Q: The target is the copper ABC transporter substrate-binding protein from Rouxiella aceris, possibly a single domain of it.
Target sequence: MRRLIQVALIACSLTTIFSVQAAEQAASSAAQQQLVQAQGVVKEIDYQNSKVSIAHQAIPAISWPAMTMRFTFASASQLSAIKVGDQVNFSFVQQGPLAVLKNIAVKN
Starting binder, a 78-residue minibinder: SEEDIKTLKRLLKILEQFAEVFESGKKASKDVLQNFENFLQAFVKTIKRLKGDKEVREKFEKKAERFKRIYKRVKNSS

In silico complex, binder last:
Amino acid sequence: MRRLIQVALIACSLTTIFSVQAAEQAASSAAQQQLVQAQGVVKEIDYQNSKVSIAHQAIPAISWPAMTMRFTFASASQLSAIKVGDQVNFSFVQQGPLAVLKNIAVKN
Amino acid sequence: SEEDIKTLKRLLKILEQFAEVFESGKKASKDVLQNFENFLQAFVKTIKRLKGDKEVREKFEKKAERFKRIYKRVKNSS
Repeated sequence: MRRLIQVALIACSLTTIFSVQAAEQAASSAAQQQLVQAQGVVKEIDYQNSKVSIAHQAIPAISWPAMTMRFTFASASQLSAIKVGDQVNFSFVQQGPLAVLKNIAVKN
Repeated sequence: SEEDIKTLKRLLKILEQFAEVFESGKKASKDVLQNFENFLQAFVKTIKRLKGDKEVREKFEKKAERFKRIYKRVKNSS
């Protein structure tokens, strides 16, 4: 309890909401948007719909098996050095059914 | 194994979130439907690894069959 209050005081000037249940919901929402690190092979890039398909290895940290997923990217510039068939290190946030790509780079 | 059960619980939570979106009446994009299929395939594959505990496997298999029906329904109306 007290460590959460101290972290909130350090992290955000908007923490005047300690008396509001919204602070608890905001912290919970932030925790659900945890950044996930993964590795895989790029299978398809759909620039028209801003999607990249990656066949990723198992992700033990979140107990996910190896599978292919479609990730949403914010800008085509994130993929400027990426080609179909590349092995990549990448990070994403799972927001319910939506997987949002955060970072991606060619591995080797 | 215990790791497979943990994986099934994680995949189940995600599949239920997809089902909530489909039940809300909102249009499912082709990419959302494709990811639902991908998670469902992973779920089914992981269930098959649970050989040796019939009661637990049957429980997850019933959930998988429900998700398969949802997938077919949404795919046919898309």
Both the structures and the binding outcomes discussed here are computed, and none was measured. The first candidate makes one change, D31Q, on the binder's second helix. What does Asp31 do, and what happens without it?

A: In the starting design, binder Asp31 lies against target Lys51 and Arg70 and forms a salt bridge with Arg70. With glutamine there, predicted affinity decreases by a large margin, and the starting design remains the running best. The model no longer places the binder with confidence, so no new contacts can be read. A likely reason is charge: glutamine is polar but neutral, so it cannot form a salt bridge with the arginine.

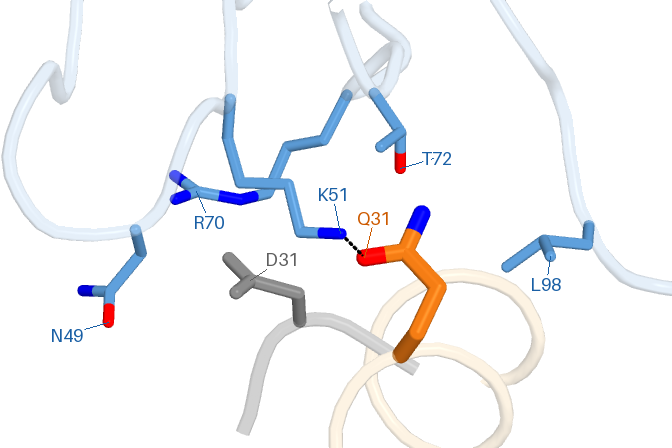
D31Q, with the old side chain in gray, the new one in orange, and target residues including Lys51 and Arg70 in blue. Here and below, any dashes link polar atoms that lie close in one sampled model; the text goes by what most predictions agree on, which may be fewer bonds.

Q: The next candidate, R57Q, also removes a charge, this time on helix 3. What is Arg57 touching?

A: Nothing steady on the target. Predicted affinity is essentially unchanged by the swap, so the change is not carried forward. Gln57 has no steady target contact either. That probably explains the flat result: a side chain away from the interface has little direct say in binding.

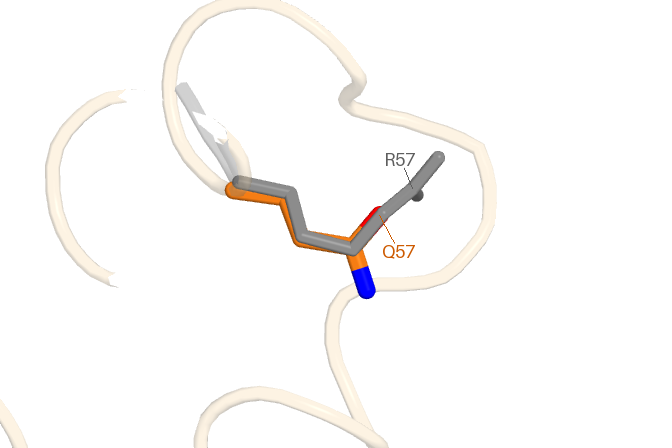
R57Q, where no target residue is close enough to be drawn.

Q: Now V21I on helix 1, which adds a single carbon to a greasy side chain. What does Val21 contribute?

A: Binder Val21 rests on target Pro97, in a loop. Despite the modest edit, there is a large decrease in predicted affinity, and the running best stays as it was. Ile21 still touches Pro97, so the listed contacts don't explain the loss. The extra bulk may be hard to fit here, but that is only a guess.

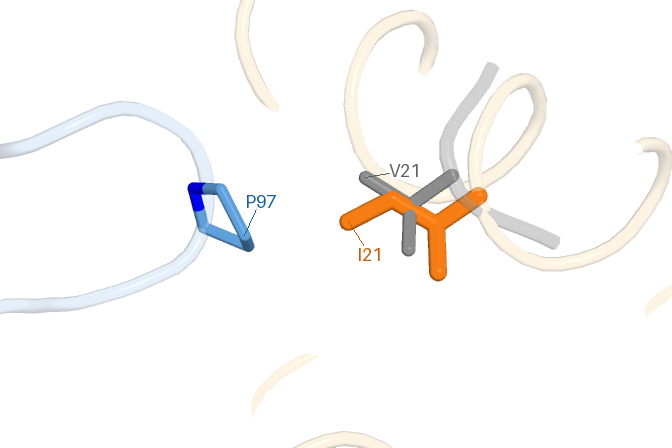
V21I beside target Pro97.

Q: What about F39W on helix 2, one large aromatic for a larger one?

A: Binder Phe39 sits among target Trp64, Met67 and Met69, a broad greasy patch. Predicted affinity decreases sharply with tryptophan, and Phe39 is kept. The model gives no trustworthy placement for this variant, so its contacts cannot be compared. One plausible inference is that the larger ring system is too bulky for the space beside these residues.

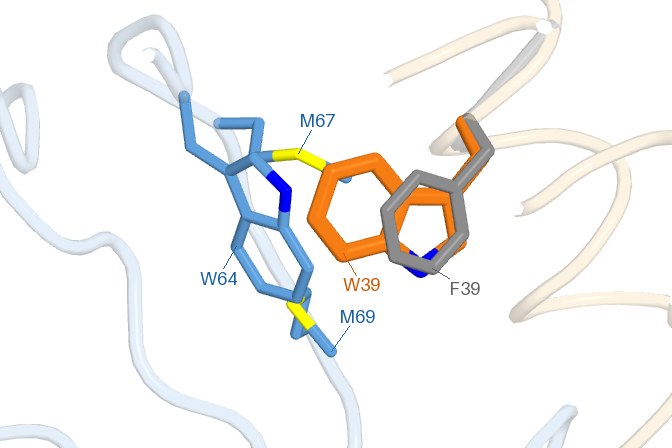
F39W laid onto the earlier design's pose, near target Trp64, Met67 and Met69.

Q: The next candidate is R10S on helix 1, a long charged side chain exchanged for a very short polar one. What is at stake?

A: Binder Arg10 hydrogen-bonds to the backbone of target Ile62 and also lies against that residue. Here predicted affinity increases by a large margin, and R10S is carried forward into a new running best. Ser10 keeps the hydrogen bond to the Ile62 backbone, adds one with Trp64 and touches Ser63, while neighboring Thr7 loses its contact with Ser63. Serine's small size and polarity probably suit this spot, letting it hydrogen-bond without a long side chain to accommodate.

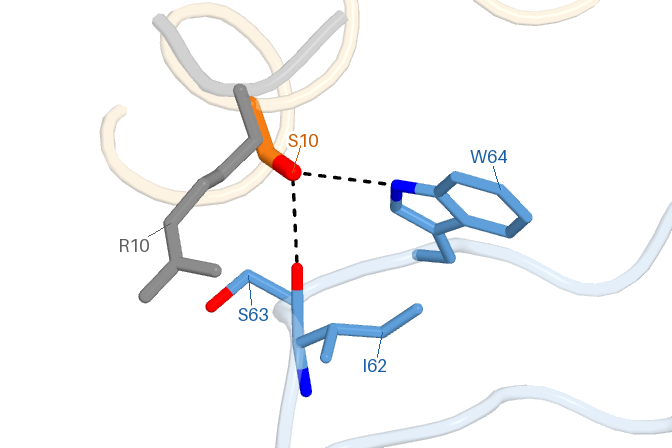
R10S with target Ile62, Ser63 and Trp64.

Q: With Ser10 in place, T7R goes the other way one helical turn earlier, from small to long and charged. What does Thr7 do now?

A: Binder Thr7 hydrogen-bonds to the backbone of target Ser63 and rests on Pro65. Predicted affinity decreases with arginine, and the running best keeps Thr7. Arg7 still touches both Ser63 and Pro65, but the hydrogen bond is gone. Its loss is the likeliest cost, and the added contact with Ser63 does not appear to make up for it.

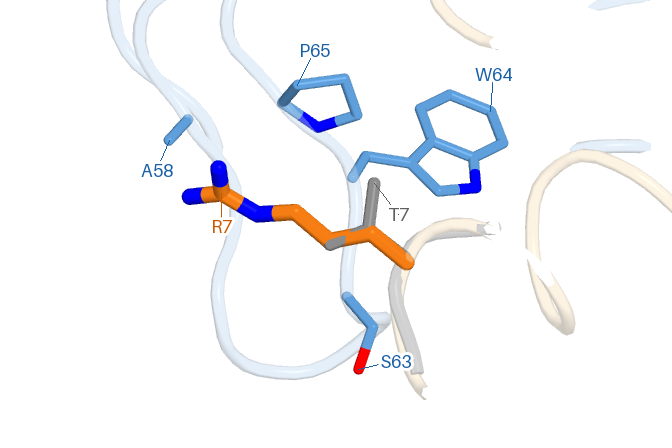
T7R near target residues including Ser63, Trp64 and Pro65.

Q: Position 39 comes up again with F39L, which gives up the aromatic ring. What does that do to the patch formed by Trp64, Met67 and Met69?

A: Phe39 touches all three of those target residues. With leucine, predicted affinity increases, and F39L joins R10S in the running best. Leu39 keeps Met67 and Met69 but drops Trp64. Elsewhere, binder Ile14 gains contact with target Gln94, and Asn35 with Met69. A smaller greasy side chain may simply fit better here, which would also agree with the poor showing of tryptophan.

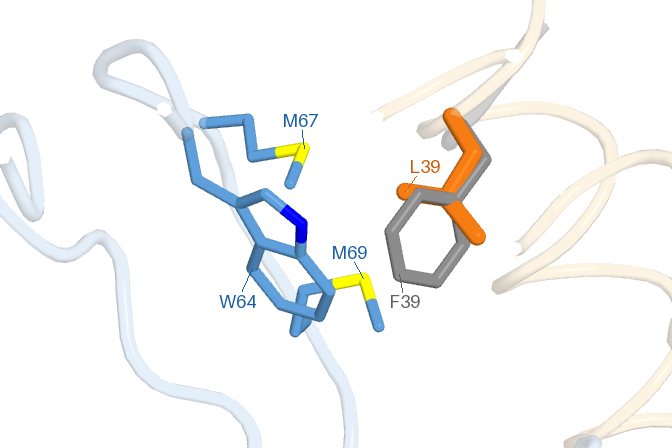
F39L with target Trp64, Met67 and Met69.

Q: F18Y, on helix 1, keeps the ring and adds a hydroxyl. What does Phe18 touch?

A: Binder Phe18 rests on target Pro97. Predicted affinity holds level after the change, so Phe18 stays. Tyr18 still covers Pro97 and also hydrogen-bonds to its backbone, and Val32 on helix 2 picks up contact with the same proline. The new hydrogen bond brings no predicted gain, perhaps because the hydroxyl gives up contact with water to make it.

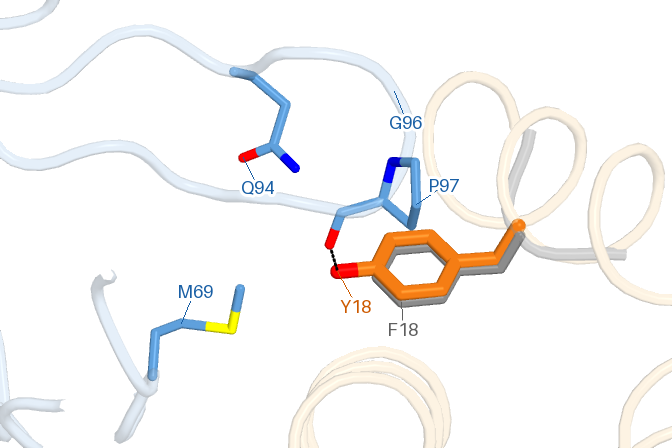
F18Y with target residues including Gln94, Gly96 and Pro97.

Q: Next is Q34L on helix 2, polar to greasy at about the same size. What is Gln34's role?

A: Binder Gln34 lies against target Arg70. The change leaves predicted affinity about where it was, and the running best is unaltered. Leu34 also rests on Arg70. Contact with the long side chain of Arg70 seems to be what matters here, and either type of residue can supply it.

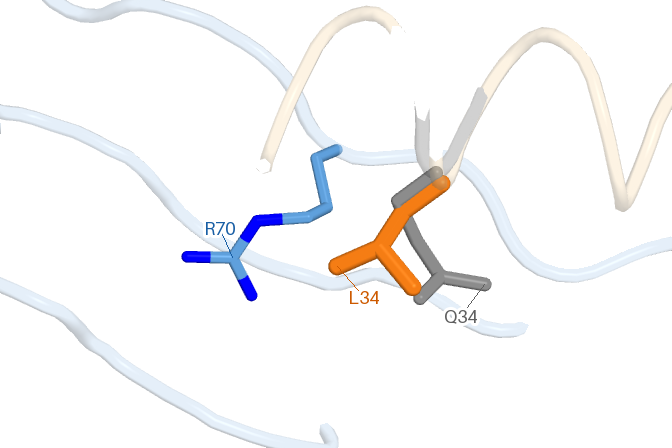
Q34L beside target Arg70.

Q: N38S, on the same helix, shortens a polar side chain. What does Asn38 hold on to?

A: Binder Asn38 hydrogen-bonds to the backbone of target Thr68. No real change in predicted affinity follows, and Asn38 is retained. Ser38 makes the same hydrogen bond, which probably accounts for the even result. Around it, Leu39 gains contact with target Trp64, while Ser10 loses its contact with Ser63.

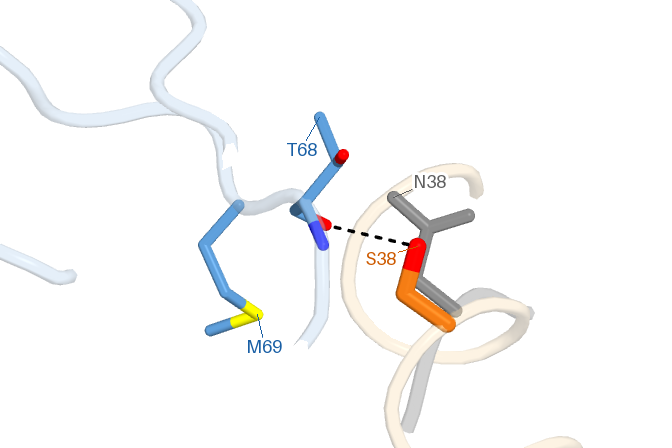
N38S with target Thr68 and Met69.

Q: N35S is the same kind of swap, three residues earlier. What does Asn35 touch?

A: Binder Asn35 hydrogen-bonds to the backbone of target Arg70 and lies against both Arg70 and Met69. This time predicted affinity decreases by a large margin, and the change is dropped. Ser35 has only slight contact with Arg70, with no hydrogen bond. Nearby contacts shift too: Ile14 loses Gln94 and Val21 loses Pro97, while Leu11 and Ala42 reach Met67 and Gln17 reaches Pro97. Serine is probably too short here to replace what asparagine provides.

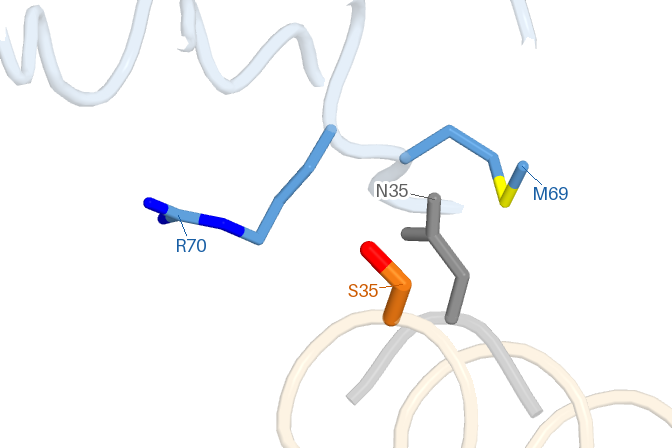
N35S with target Met69 and Arg70.

Q: Back at position 34, the next candidate is Q34V, with a shorter, branched greasy side chain. Does Gln34 still have the same job?

A: Yes, it rests on target Arg70. Predicted affinity stays about the same with valine, and Gln34 remains in the running best. Val34 also touches Arg70. Together with the leucine result, this suggests that the position is tolerant and that its polarity matters little.

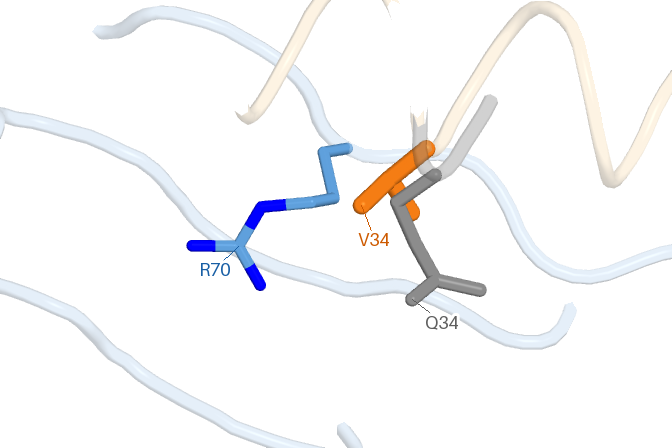
Q34V beside target Arg70.

Q: The next candidate makes four changes together: S10T, I14L, D31Y and N35D. What do those residues hold beforehand?

A: Ser10 hydrogen-bonds to the Ile62 backbone and to Trp64, and touches Ser63. Ile14 lies against Trp64 and Gln94. Asp31 contacts Lys51 and has its salt bridge with Arg70, while Asn35 touches Met69 and Arg70 and hydrogen-bonds to the Arg70 backbone. With all four replaced, there is a large decrease in predicted affinity, and none is carried forward.

Thr10 keeps only Ser63, Leu14 only Trp64, and Asp35 only its contact with Arg70. Tyr31 hydrogen-bonds to target Asp46 and Asn49 and touches Asn49 and Arg70, but it has no charge for a salt bridge. Elsewhere, Val21 loses Pro97 and Gln34 loses Arg70, while Leu11 and Ala42 gain Met67. The lost polar contacts probably outweigh the new ones, though the blame cannot be divided among the four changes.

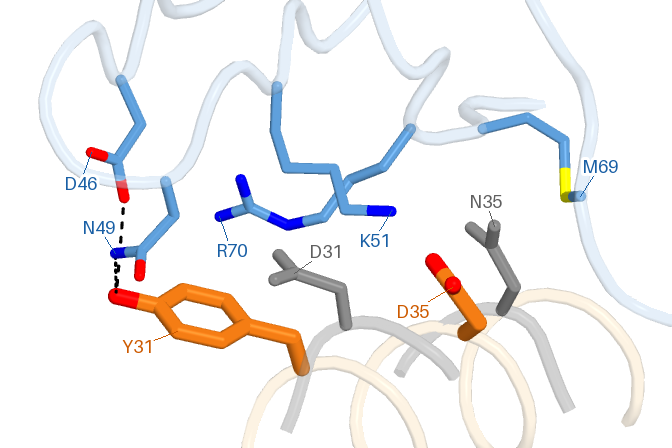
D31Y and N35D with target residues including Asp46, Asn49, Lys51 and Arg70.

Q: S10Y tests position 10 alone, with a hydroxyl on a much larger side chain. Can it stand in for serine?

A: Ser10 has its two hydrogen bonds, to the Ile62 backbone and to Trp64, plus contact with Ser63. With tyrosine, predicted affinity decreases sharply, and Ser10 stays. The model offers no reliable placement, so the new contacts are unknown. Since tyrosine also has a hydroxyl, its bulk is the likelier problem.

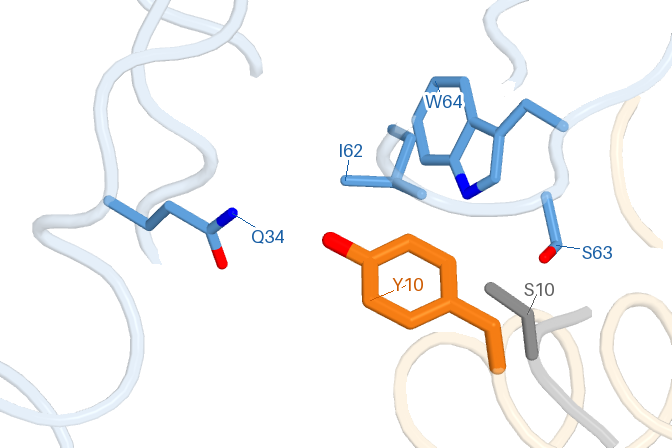
S10Y near target residues including Ile62, Ser63 and Trp64.

Q: Another four-part candidate: L8A, Q17E, K30D and L39F. Which of these positions meet the target?

A: Leu8 and Lys30 have no steady target contact. Gln17 rests on target Gly96, and Leu39 on Met67 and Met69. Predicted affinity decreases for the combination, and the running best is unchanged. Phe39 regains Trp64 alongside the two methionines, Glu17 still touches Gly96, and Gln34 gains a hydrogen bond with Arg70. Against that, Thr7 loses its hydrogen bond to the Ser63 backbone, Ile14 loses Trp64 and Asn35 loses Met69. The return to phenylalanine may contribute, given the earlier gain from F39L, but the other three changes leave that unsettled.

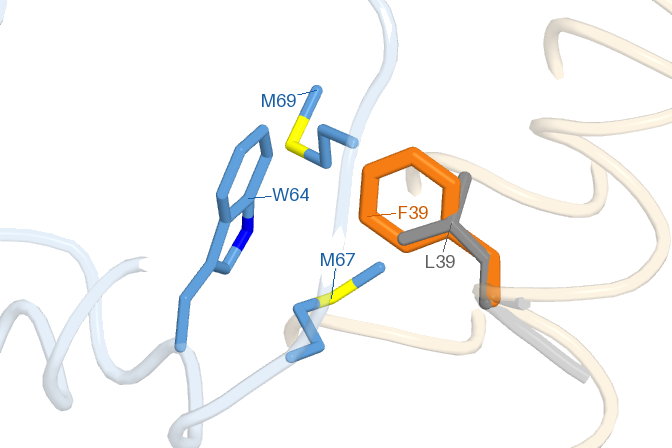
L39F with target Trp64, Met67 and Met69.

Q: What about S10L, a mid-sized side chain with no polar group?

A: It replaces the same Ser10 contacts: hydrogen bonds to the Ile62 backbone and to Trp64, and the touch on Ser63. The result is a large decrease in predicted affinity, so serine is kept again. As with tyrosine, the binder cannot be placed with confidence. Leucine is bulkier than serine and its side chain cannot hydrogen-bond, and either property could be responsible.

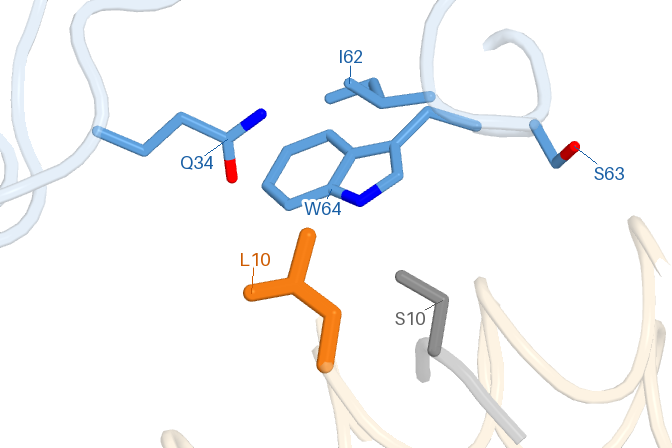
S10L near target residues including Ile62, Ser63 and Trp64.

Q: Now I14T, F18I, I47V and K62R together. What do the old residues do?

A: Ile14 lies against target Trp64 and Gln94, and Phe18 against Pro97. Ile47 and Lys62 have no steady target contact. Predicted affinity increases, and all four changes are carried forward. Thr14 and Ile18 keep the contacts of the residues they replace, while Val47 and Arg62 remain clear of the target. Leu11 gains Trp64 and Val32 gains Pro97. Thr7 exchanges Pro65 for Ser63, and Ser10 loses its touch on Ser63 but keeps both hydrogen bonds. The added greasy contacts may help, but no single change can be given the credit.

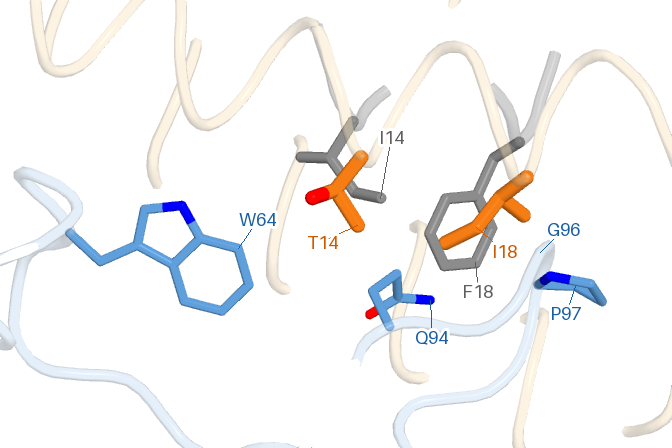
I14T and F18I with target Trp64, Gln94, Gly96 and Pro97.

Q: Which design is the overall best, and how does it compare with the start?

A: It is this last candidate, which differs from the start by R10S, I14T, F18I, F39L, I47V and K62R. Its predicted affinity is far higher than the starting design's, and its interface is modelled with confidence.
Final binder: SEEDIKTLKSLLKTLEQIAEVFESGKKASKDVLQNFENLLQAFVKTVKRLKGDKEVREKFERKAERFKRIYKRVKNSS

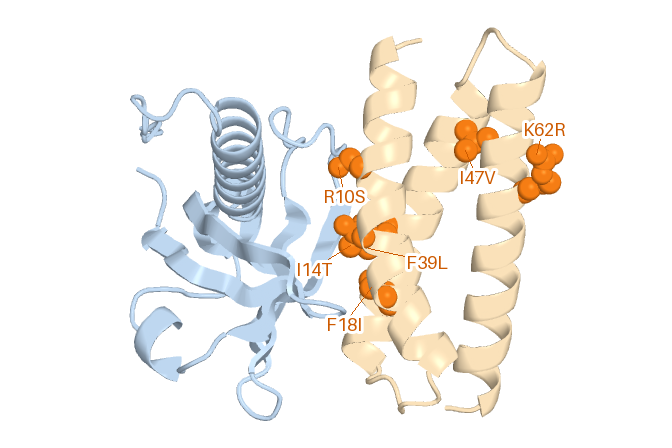
The whole final complex, with the target in pale blue, the binder in pale orange, and the side chains that differ from the start as orange spheres.

Q: So what does this target want from a binder?

A: The predictions favor two helices that combine well-placed polar groups with compact greasy ones. On helix 1, position 10 wants a small polar residue: serine beats arginine, and both tyrosine and leucine fare badly. Threonine there appears only in a failed combination, so it remains unresolved. Thr7 is worth keeping for its hydrogen bond to the Ser63 backbone.

On helix 2, position 31 calls for a negative charge facing Arg70, and position 35 for asparagine, which reaches the Arg70 backbone. Serine fails at 35, and aspartate appears there only in a failed combination. Position 38 needs a side chain that can hydrogen-bond to the Thr68 backbone, and asparagine and serine do equally well.

The greasy positions reward fit over size. Leucine at 39 suits the methionine patch better than phenylalanine, and tryptophan is best avoided. Valine at 21 should not grow to isoleucine, even though the contacts don't show why. Position 18 needs something to cover Pro97: phenylalanine and tyrosine score alike, and isoleucine belongs to a successful combination. Threonine at 14 shares that uncertain credit. Leu11 and Val32 also touch the target in the final design, but neither is tested by a change.

Position 34 is forgiving, as long as the side chain rests on Arg70. What the predictions warn against is adding bulk at 10, 21 or 39, or giving up the polar contacts at 7, 31 and 35.